Side-chain replacements in a minibinder against a biotin/lipoyl-binding protein

The surface covered by the binder was a patch of strands and loops on a biotin/lipoyl-binding protein from Desulfocapsaceae, possibly one domain of a larger protein. The binder was a helical chain of 93 residues. All structures and outcomes here were predicted computationally, and none was tested by experiment.

Target sequence: MKKFRVVVNGSEYNVEIEELSEQVTAPRPVAQTSSPAPVAQPKPASPAPAKPAAPQDTSVGGAIVAPMPGTILSVAVEAGATVKKGQTLLVLEAMKMENEIQAPADGVVQQVNVSKGLSVNAGDTLIVLS

Starting binder sequence: SNDADALLAELDKYEPEASPEDRRIFRRFKRIVRRIMNSRRKMRRHRNVLIQFVLMARNNIRKAERKGMSKRKIAKMLADLMAFFIKYIEANQ

Folding the sequences together gives this model.
């Protein structure tokens, strides 16, 4: 008798295969099928409970926001990077100028919400520092 | 904040070189910044945008000064930037 423990999508399943034996080659398929198998199931619905966080942040805590609408020309940092006050984090094209968006304080990049080519509006969060 | 106060002081160097119409933009911007900096809850949400605008504006002044732009041209650049910021704040009050 063999037992297996399988985790799928964070769900744990216990499978128990009780066999008698080795019917070796014979059994092809007979009975078994007890149906269940077919039940598809669930669909796998995804488990994504994703709740988007919509972080509005408040004042602040490290959200680096766009100061005006424009298009991201380049991003110079990745999550995990350490940055210093004044360091350029990305370049935003606005008003026909290339505007460097700088860190307002020292910190570590927790998240980068934008990539080259994305259009943004004033107030959109571009990067989160901690 | 220190950066916003520093920008307000820097604007005094360029405002006299602005056209009369643009000087109104300088004065209006200064009033809005002071409201955001001294605000209670309603205007606090704009502080992050203001901080980034201030950093951007000061960096643009430094770049323009290094390129030798006249004070009049810098004043025009600043008025254009501030007009966008004012428009944003007025649309999101």
């Amino acid at each position: 008798m063999k037992k297996f423990r399988v985790v799928v999508n964070g769900s744990e399943y216990n499978v128990e295969i009780e066999e008698l034996s080795e019917q070796v080659t014979a059994p092809r398929p007979v009975a078994q099928t007890s149906s269940p198998a077919p039940v598809a199931q669930p669909k796998p619905a995804s488990p994504a409970p994703a709740k988007p966080a919509a972080p509005q942040d408040t004042s602040v805590g490290g959200a680096i926001v766009a100061p005006m609408p424009g298009t991201i020309l380049s991003v110079a940092v990745e999550a995990g990077a350490t940055v210093k006050k004044g360091q350029t984090l990305l370049v935003l094209e606005a008003m026909k100028m290339e505007n460097e968006i700088q860190a307002p304080a020292d910190g570590v990049v927790q998240q980068v919400n934008v990539s080259k080519g994305l259009s943004v509006n004033a107030g959109d969060t571009l990067i989160v520092l901690s | 904040s220190n950066d916003a106060d520093a920008l307000l002081a820097e604007l005094d160097k360029y405002e006299p070189e602005a056209s009369p119409e643009d000087r109104r933009i300088f004065r209006r911007f200064k009033r809005i910044v002071r409201r955001i900096m001294n605000s209670r809850r309603k205007m606090r949400r704009h502080r992050n945008v203001l901080i980034q605008f201030v950093l951007m504006a000061r960096n643009n002044i430094r770049k323009a000064e290094r390129k030798g732009m006249s004070k009049r041209k810098i004043a025009k650049m600043l008025a254009d930037l501030m007009a966008f910021f004012i428009k944003y704040i007025e649309a999101n009050q």

The binder's third helix lay across the target's nonpolar Ile64, Val65, Pro67 and Pro104 and its polar stretch from Glu98 to Glu100. The fourth helix covered the target's Met68, Met95, Met97 and Ala122. Each mutant was built on the current lead, initially the starting design, and compared with it.

The first mutant was Q52E+L55A. The binder's Gln52 had rested on the target's Ile64, Val65 and Pro67 and hydrogen-bonded to the backbone of Gln102, while Leu55 had covered the target's Pro104. This form was predicted to grip the target far less tightly. Glu52 kept the packing without the hydrogen bond, and Ala55 made no lasting contact. Polar links to the target's Lys85 and Glu100 also disappeared. Either replacement could have been responsible.

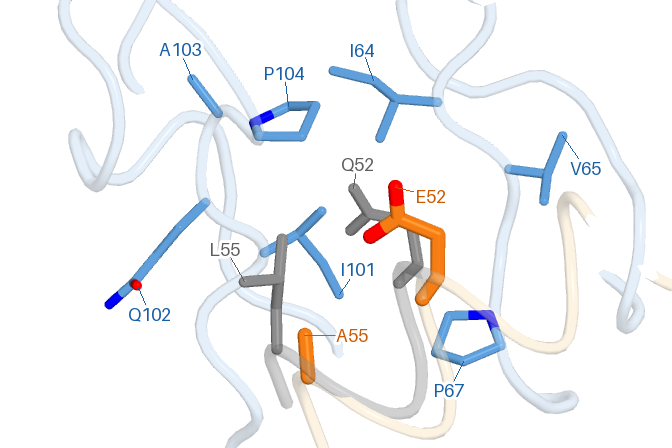
Q52E+L55A near the target's Ile64, Val65, Pro67, Gln102 and Pro104, with old side chains gray, new ones orange and target residues blue. These views use one predicted model apiece and draw its polar contacts as dashes; some don't hold up in repeat predictions, and the text doesn't count them.

L55F+Y88R changed the leucine over the target's Pro104 and the tyrosine against its Ala122. The pair greatly weakened predicted binding. Phe55 reached the target's Gln102 as well as Pro104, and Arg88 stayed on Ala122 and hydrogen-bonded to its backbone. These additions apparently did not offset the costs, which may have included the lost hydrogen bond from the binder's Asn59 to the target's Glu100.

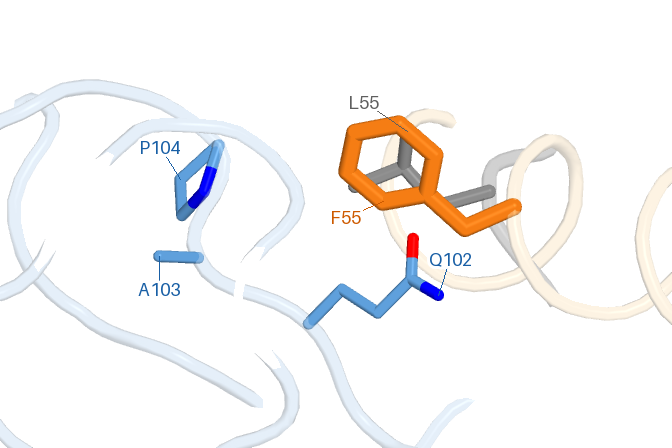
L55F beside the target's Gln102, Ala103 and Pro104.

F53T+L55I replaced the same leucine and Phe53, which had only grazed the target's Pro67. The modelled grip neither tightened nor loosened appreciably. Thr53 remained marginal, and Ile55 lay against the target's Gln102 and Pro104, suggesting that an aliphatic side chain of leucine's size still fitted. The bond to the target's Glu100 vanished here too, so its loss alone was a poor explanation for the earlier declines.

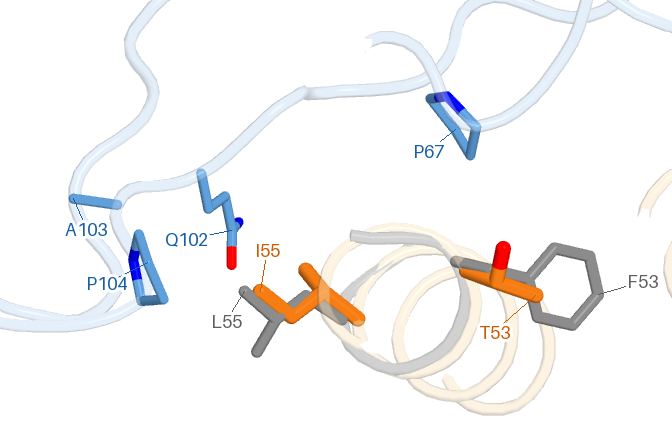
F53T+L55I near the target's Pro67, Gln102 and Pro104.

F53Y+N60L altered Phe53, at the edge of the target's Pro67, and Asn60, which had hydrogen-bonded to the target's Asn99. This form was expected to hold the target much less tightly. Tyr53 hardly met Pro67, and Leu60 gave up the hydrogen bond to lean on the target's Met97. Removing Asn99's polar partner was a plausible cost, though the tyrosine could have contributed.

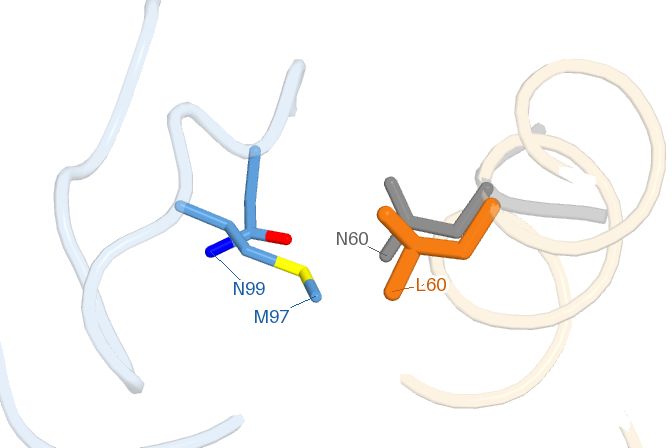
N60L beside the target's Met97 and Asn99.

L55F was then made alone, over the target's Pro104. It sharply weakened computed binding. The ring again touched the target's Gln102 and Pro104, while the binder's Gln52 left Val65 and its Asn59 lost Glu100. The ring was probably too bulky for the helix to settle well, and it could by itself account for the result of L55F+Y88R.

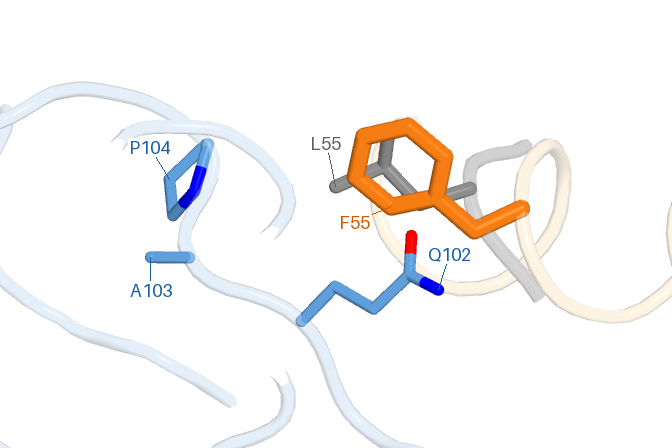
L55F with the target's Gln102, Ala103 and Pro104.

In D3A+M77I, the binder's Asp3 had formed a salt bridge with the target's Lys85, and its Met77 had brushed the target's Met97. The predicted grip loosened. Neither new side chain kept a steady hold on the target, and the cost could not be divided between them.

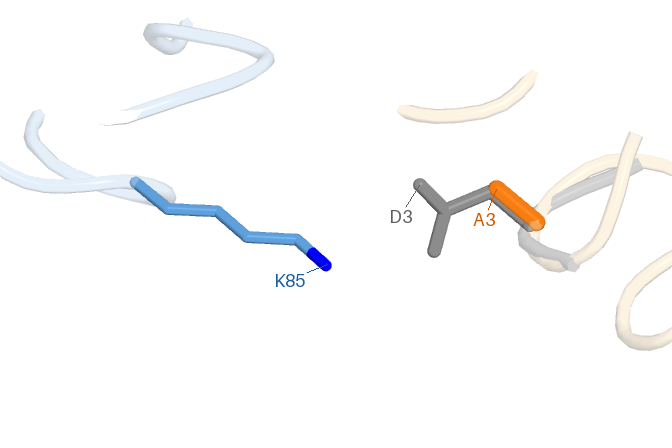
D3A and the target's Lys85.

N60Q lengthened the amide that had bonded to the target's Asn99. This form gripped about as tightly in the prediction. Gln60 retained that hydrogen bond and added another to the backbone of the target's Glu98. Keeping an amide seemed sufficient, and the extra bond brought no evident gain.

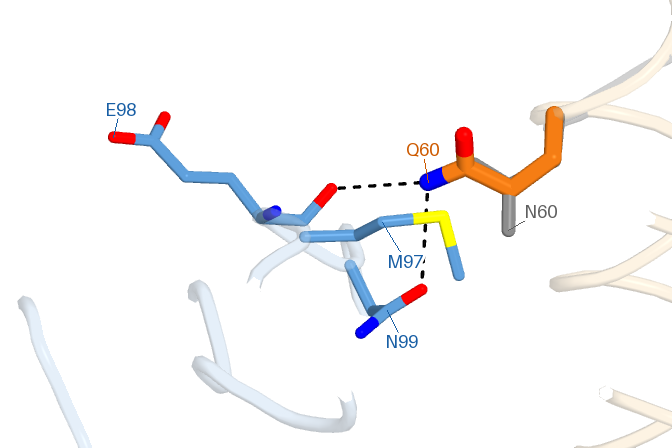
N60Q beside the target's Met97, Glu98 and Asn99.

D3S+N59D replaced the aspartate paired with the target's Lys85 and the asparagine that had bonded to its Glu100 and rested on Gln102. The pair weakened modelled binding. Ser3 had no stable contact, Asp59 put a negative charge near Glu100, and the binder's Lys63 lost its bond to the target's Glu98 backbone. Charge repulsion was a likely contributor, although it was not isolated.

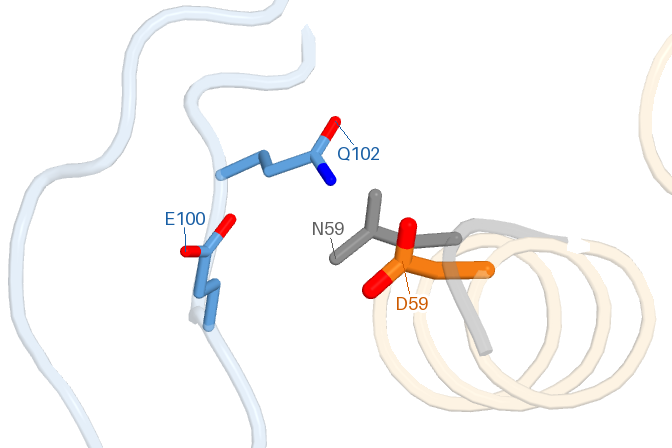
N59D near the target's Glu100 and Gln102.

N60S+M77Y changed the binder's partner for the target's Asn99 and the methionine skimming its Met97. The expected grip slackened. Tyr77 settled against Met97, but Ser60 scarcely reached Asn99. Serine may have been too short to keep the hydrogen bond, though a penalty from the tyrosine could not be excluded.

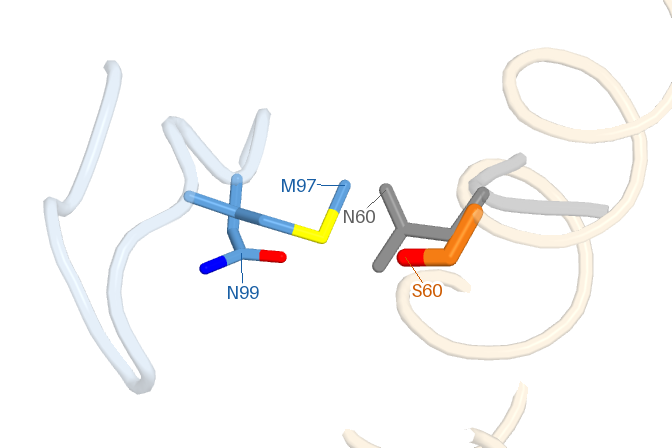
N60S with the target's Met97 and Asn99.

V49Y enlarged a valine that had sat on the target's Val65 and Pro67. This form was predicted to hold about as tightly as the current lead. Tyr49 kept that packing and hydrogen-bonded to the Pro67 backbone, but the binder's Asn48 and Gln52 came off Val65, and its Asn59 lost Glu100. Gains and losses may have cancelled.

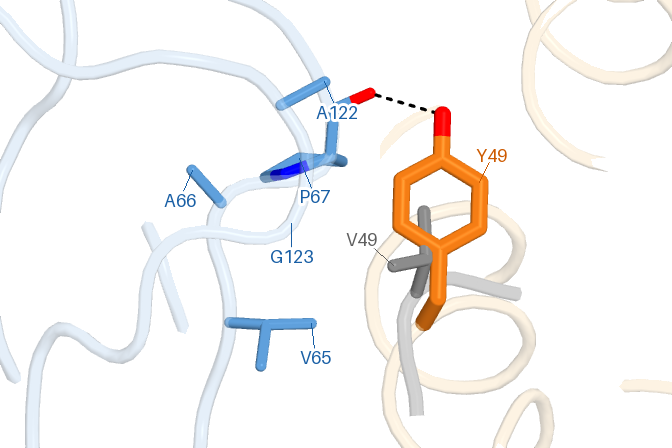
V49Y among the target's Val65, Pro67, Ala122 and Gly123.

V49I+F84L combined that valine, on the target's Val65 and Pro67, with a phenylalanine that had lain on the target's Met68. The pair improved predicted binding and became the current lead. Ile49 extended its packing to the target's Ala122, and Leu84 touched both Met68 and Met95, although the binder's Asn48 left Val65. Aliphatic side chains probably fitted these nonpolar surfaces more closely, but neither replacement could be credited separately.

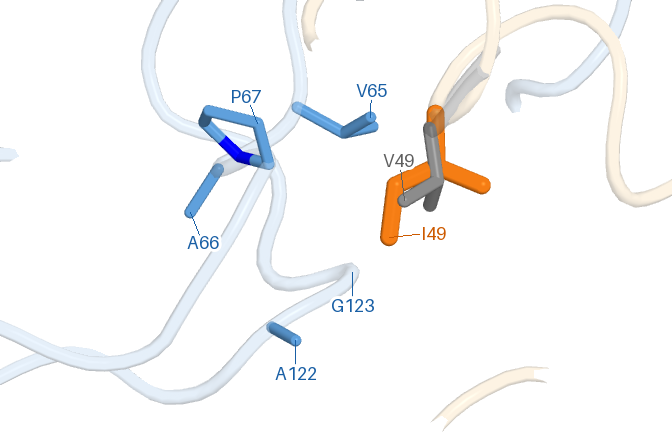
V49I among the target's Val65, Pro67, Ala122 and Gly123.

H46F replaced a third-helix histidine with no consistent target contact. The computed grip tightened, and this replacement was carried forward with V49I+F84L. Phe46 made no steady contact either. The binder's Asn48 returned to the target's Val65, and the salt bridge to the target's Lys85 disappeared. The contacts did not clearly explain the gain, which may have arisen within the binder's own fold.

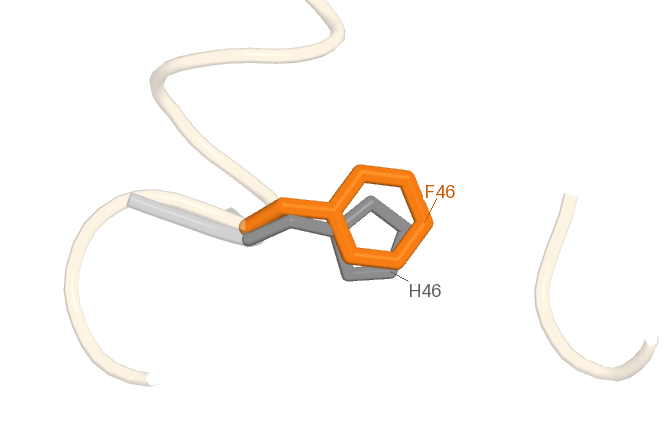
H46F, with no target residue near enough to be drawn.

M56E replaced a methionine nestled against the target's Pro67, Met68 and Asn99. This form was predicted to grip far less tightly. No reliable pose emerged, so its contacts could not be read. Placing a carboxylate on this central, largely nonpolar spot would probably strip it of water without supplying a countercharge.

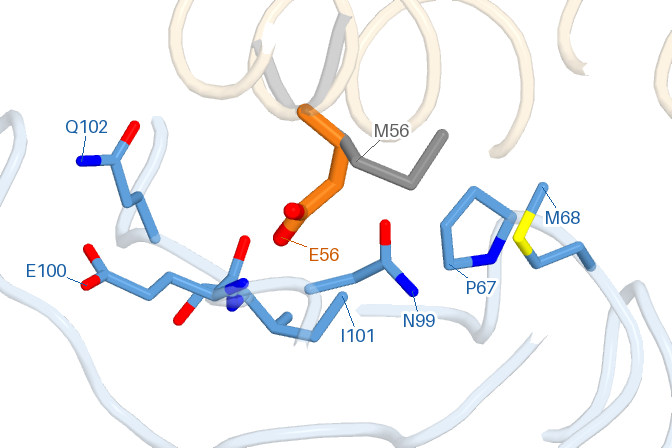
M56E laid onto the earlier design's pose, near the target's Pro67, Met68 and Asn99.

I51A shortened an isoleucine that had just skirted the target's Pro104. It had essentially no effect on modelled binding. Ala51 had no persistent contact, suggesting that the isoleucine had contributed little to the interface.

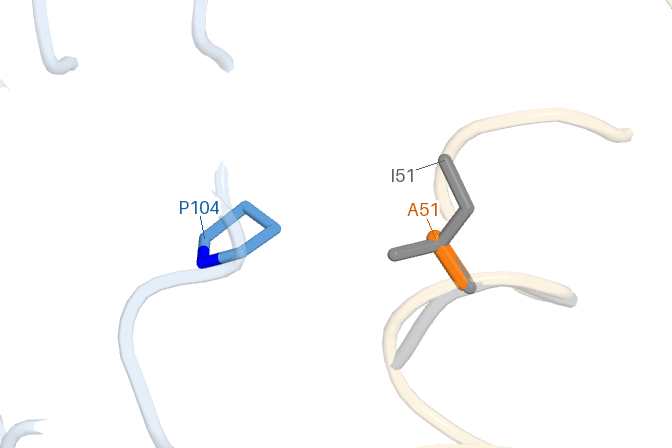
I51A and the target's Pro104.

Y88S removed a ring that, in the current lead, covered the target's Ala122 and Gly123. The expected grip loosened. Ser88 only brushed the target's Pro69 and Ala122, and a new contact from the binder's Phe53 to the target's Met68 did not compensate. These small target residues probably needed a large side chain to cover them.

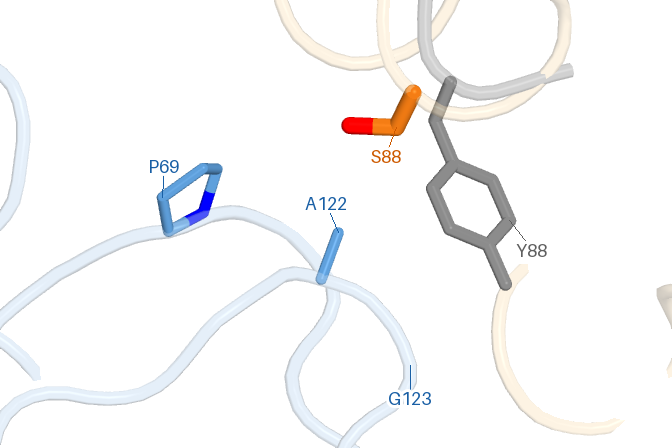
Y88S near the target's Pro69, Ala122 and Gly123.

Q52E was tried alone, where glutamine had touched the target's Ile64 and Pro67 and bonded to its Gln102 backbone. This form held about as tightly in the model. Glu52 kept the packing and lost the bond, while the binder's Asp3 regained the target's Lys85 and its Leu55 reached Gln102. That pointed to L55A as the likelier problem in the first mutant, although the lead had since changed.

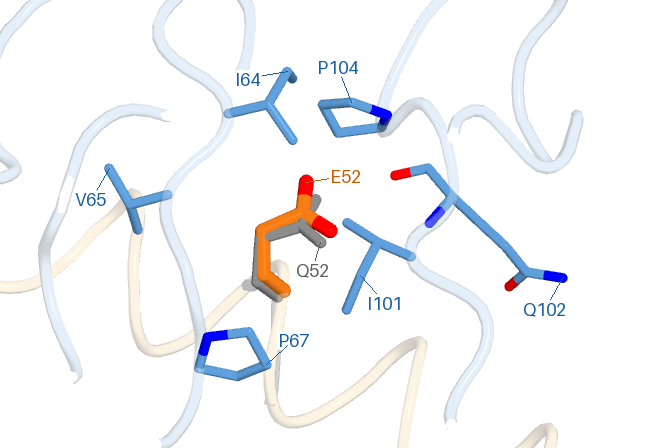
Q52E near the target's Ile64, Pro67 and Gln102.

R47Y+N60I replaced an arginine in glancing contact with the target's Gly61 and the asparagine bonded to its Asn99. The pair weakened computed binding. Tyr47 had no steady contact, Ile60 merely grazed the target's Met97 and Asn99, and the binder's Lys63 lost its bond to the target's Glu98. Every mutant lacking an amide at position 60 had declined, suggesting a polar requirement, though each also carried another replacement.

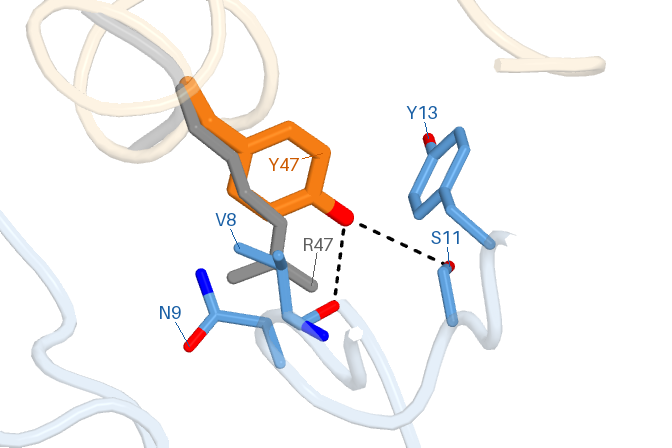
R47Y, with the old binder laid onto the new pose, and the target's Val8, Asn9, Ser11 and Tyr13.

F53Y alone added a hydroxyl to the ring bordering the target's Pro67. The predicted grip loosened. Tyr53 remained just as marginal and no interface contact was lost, so the contacts offered no explanation. The result did suggest that N60L had not been solely responsible for the decline of F53Y+N60L.

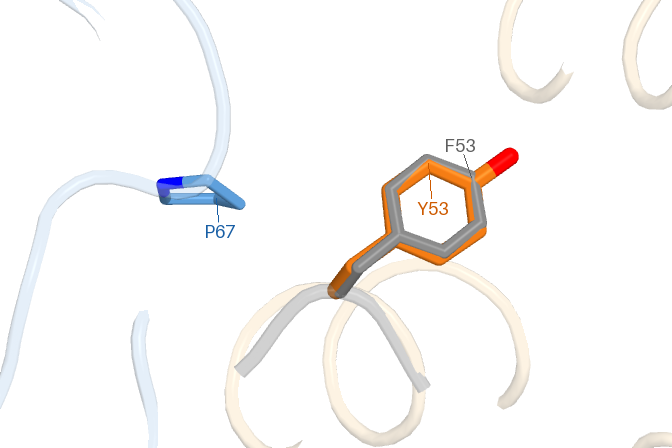
F53Y beside the target's Pro67.

N48H+L84Q changed the asparagine on the target's Val65 and the leucine on its Met68 and Met95. This form was expected to grip about as tightly as the current lead. His48 packed against the target's Ala63 and Val65 and bonded to the backbones of Val60 and Gly61. Gln84 kept only Met68, and the binder's Gln52 left the target's Pro67. A gain at one position may have masked a loss at the other.

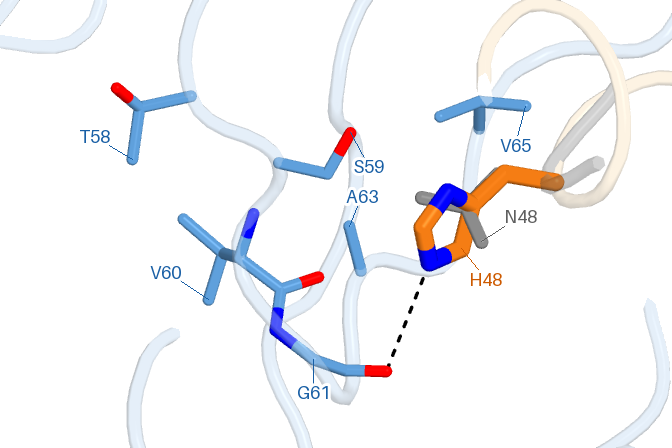
N48H near the target's Val60, Gly61, Ala63 and Val65.

The best design overall was H46F+V49I+F84L. It was predicted to bind far better than the starting design, with a confidently modelled interface.

Final binder sequence: SNDADALLAELDKYEPEASPEDRRIFRRFKRIVRRIMNSRRKMRRFRNILIQFVLMARNNIRKAERKGMSKRKIAKMLADLMALFIKYIEANQ

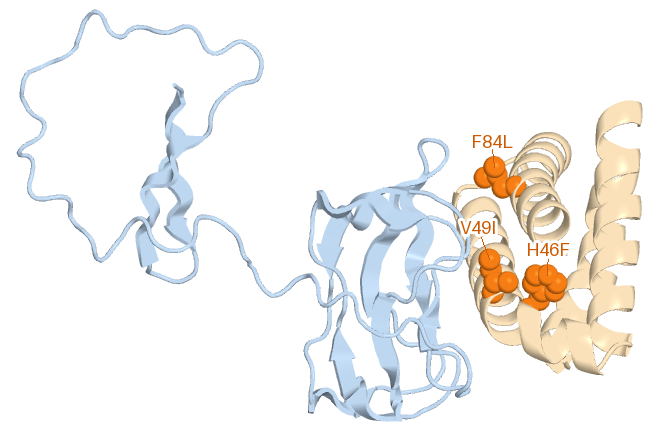
The final complex, with the target pale blue, the binder pale orange and side chains that differ from the start as orange spheres.

The predictions favored a nonpolar core on this target. That meant binder Met56 on the target's Pro67 and Met68, leucine or isoleucine at binder position 55 over Pro104, and a large side chain such as Tyr88 over Ala122 and Gly123. Binder Ile49 and Leu84 were favored as a pair, the former on the target's Val65, Pro67 and Ala122, the latter joining binder Leu81 on Met68 and Met95. Phe46 helped without steady target contact.

Along the polar edge, the predictions leaned toward an amide at binder position 60 for the target's Asn99 and a neutral residue at 59 beside its Glu100. Binder positions 51 and 52 tolerated the single replacements tried, and the salt bridge to the target's Lys85 appeared dispensable. The predictions argued against Glu56, Phe55, Tyr53 and Ser88 in the binder and, less certainly, against Ala55, Asp59 and short or nonpolar residues at position 60.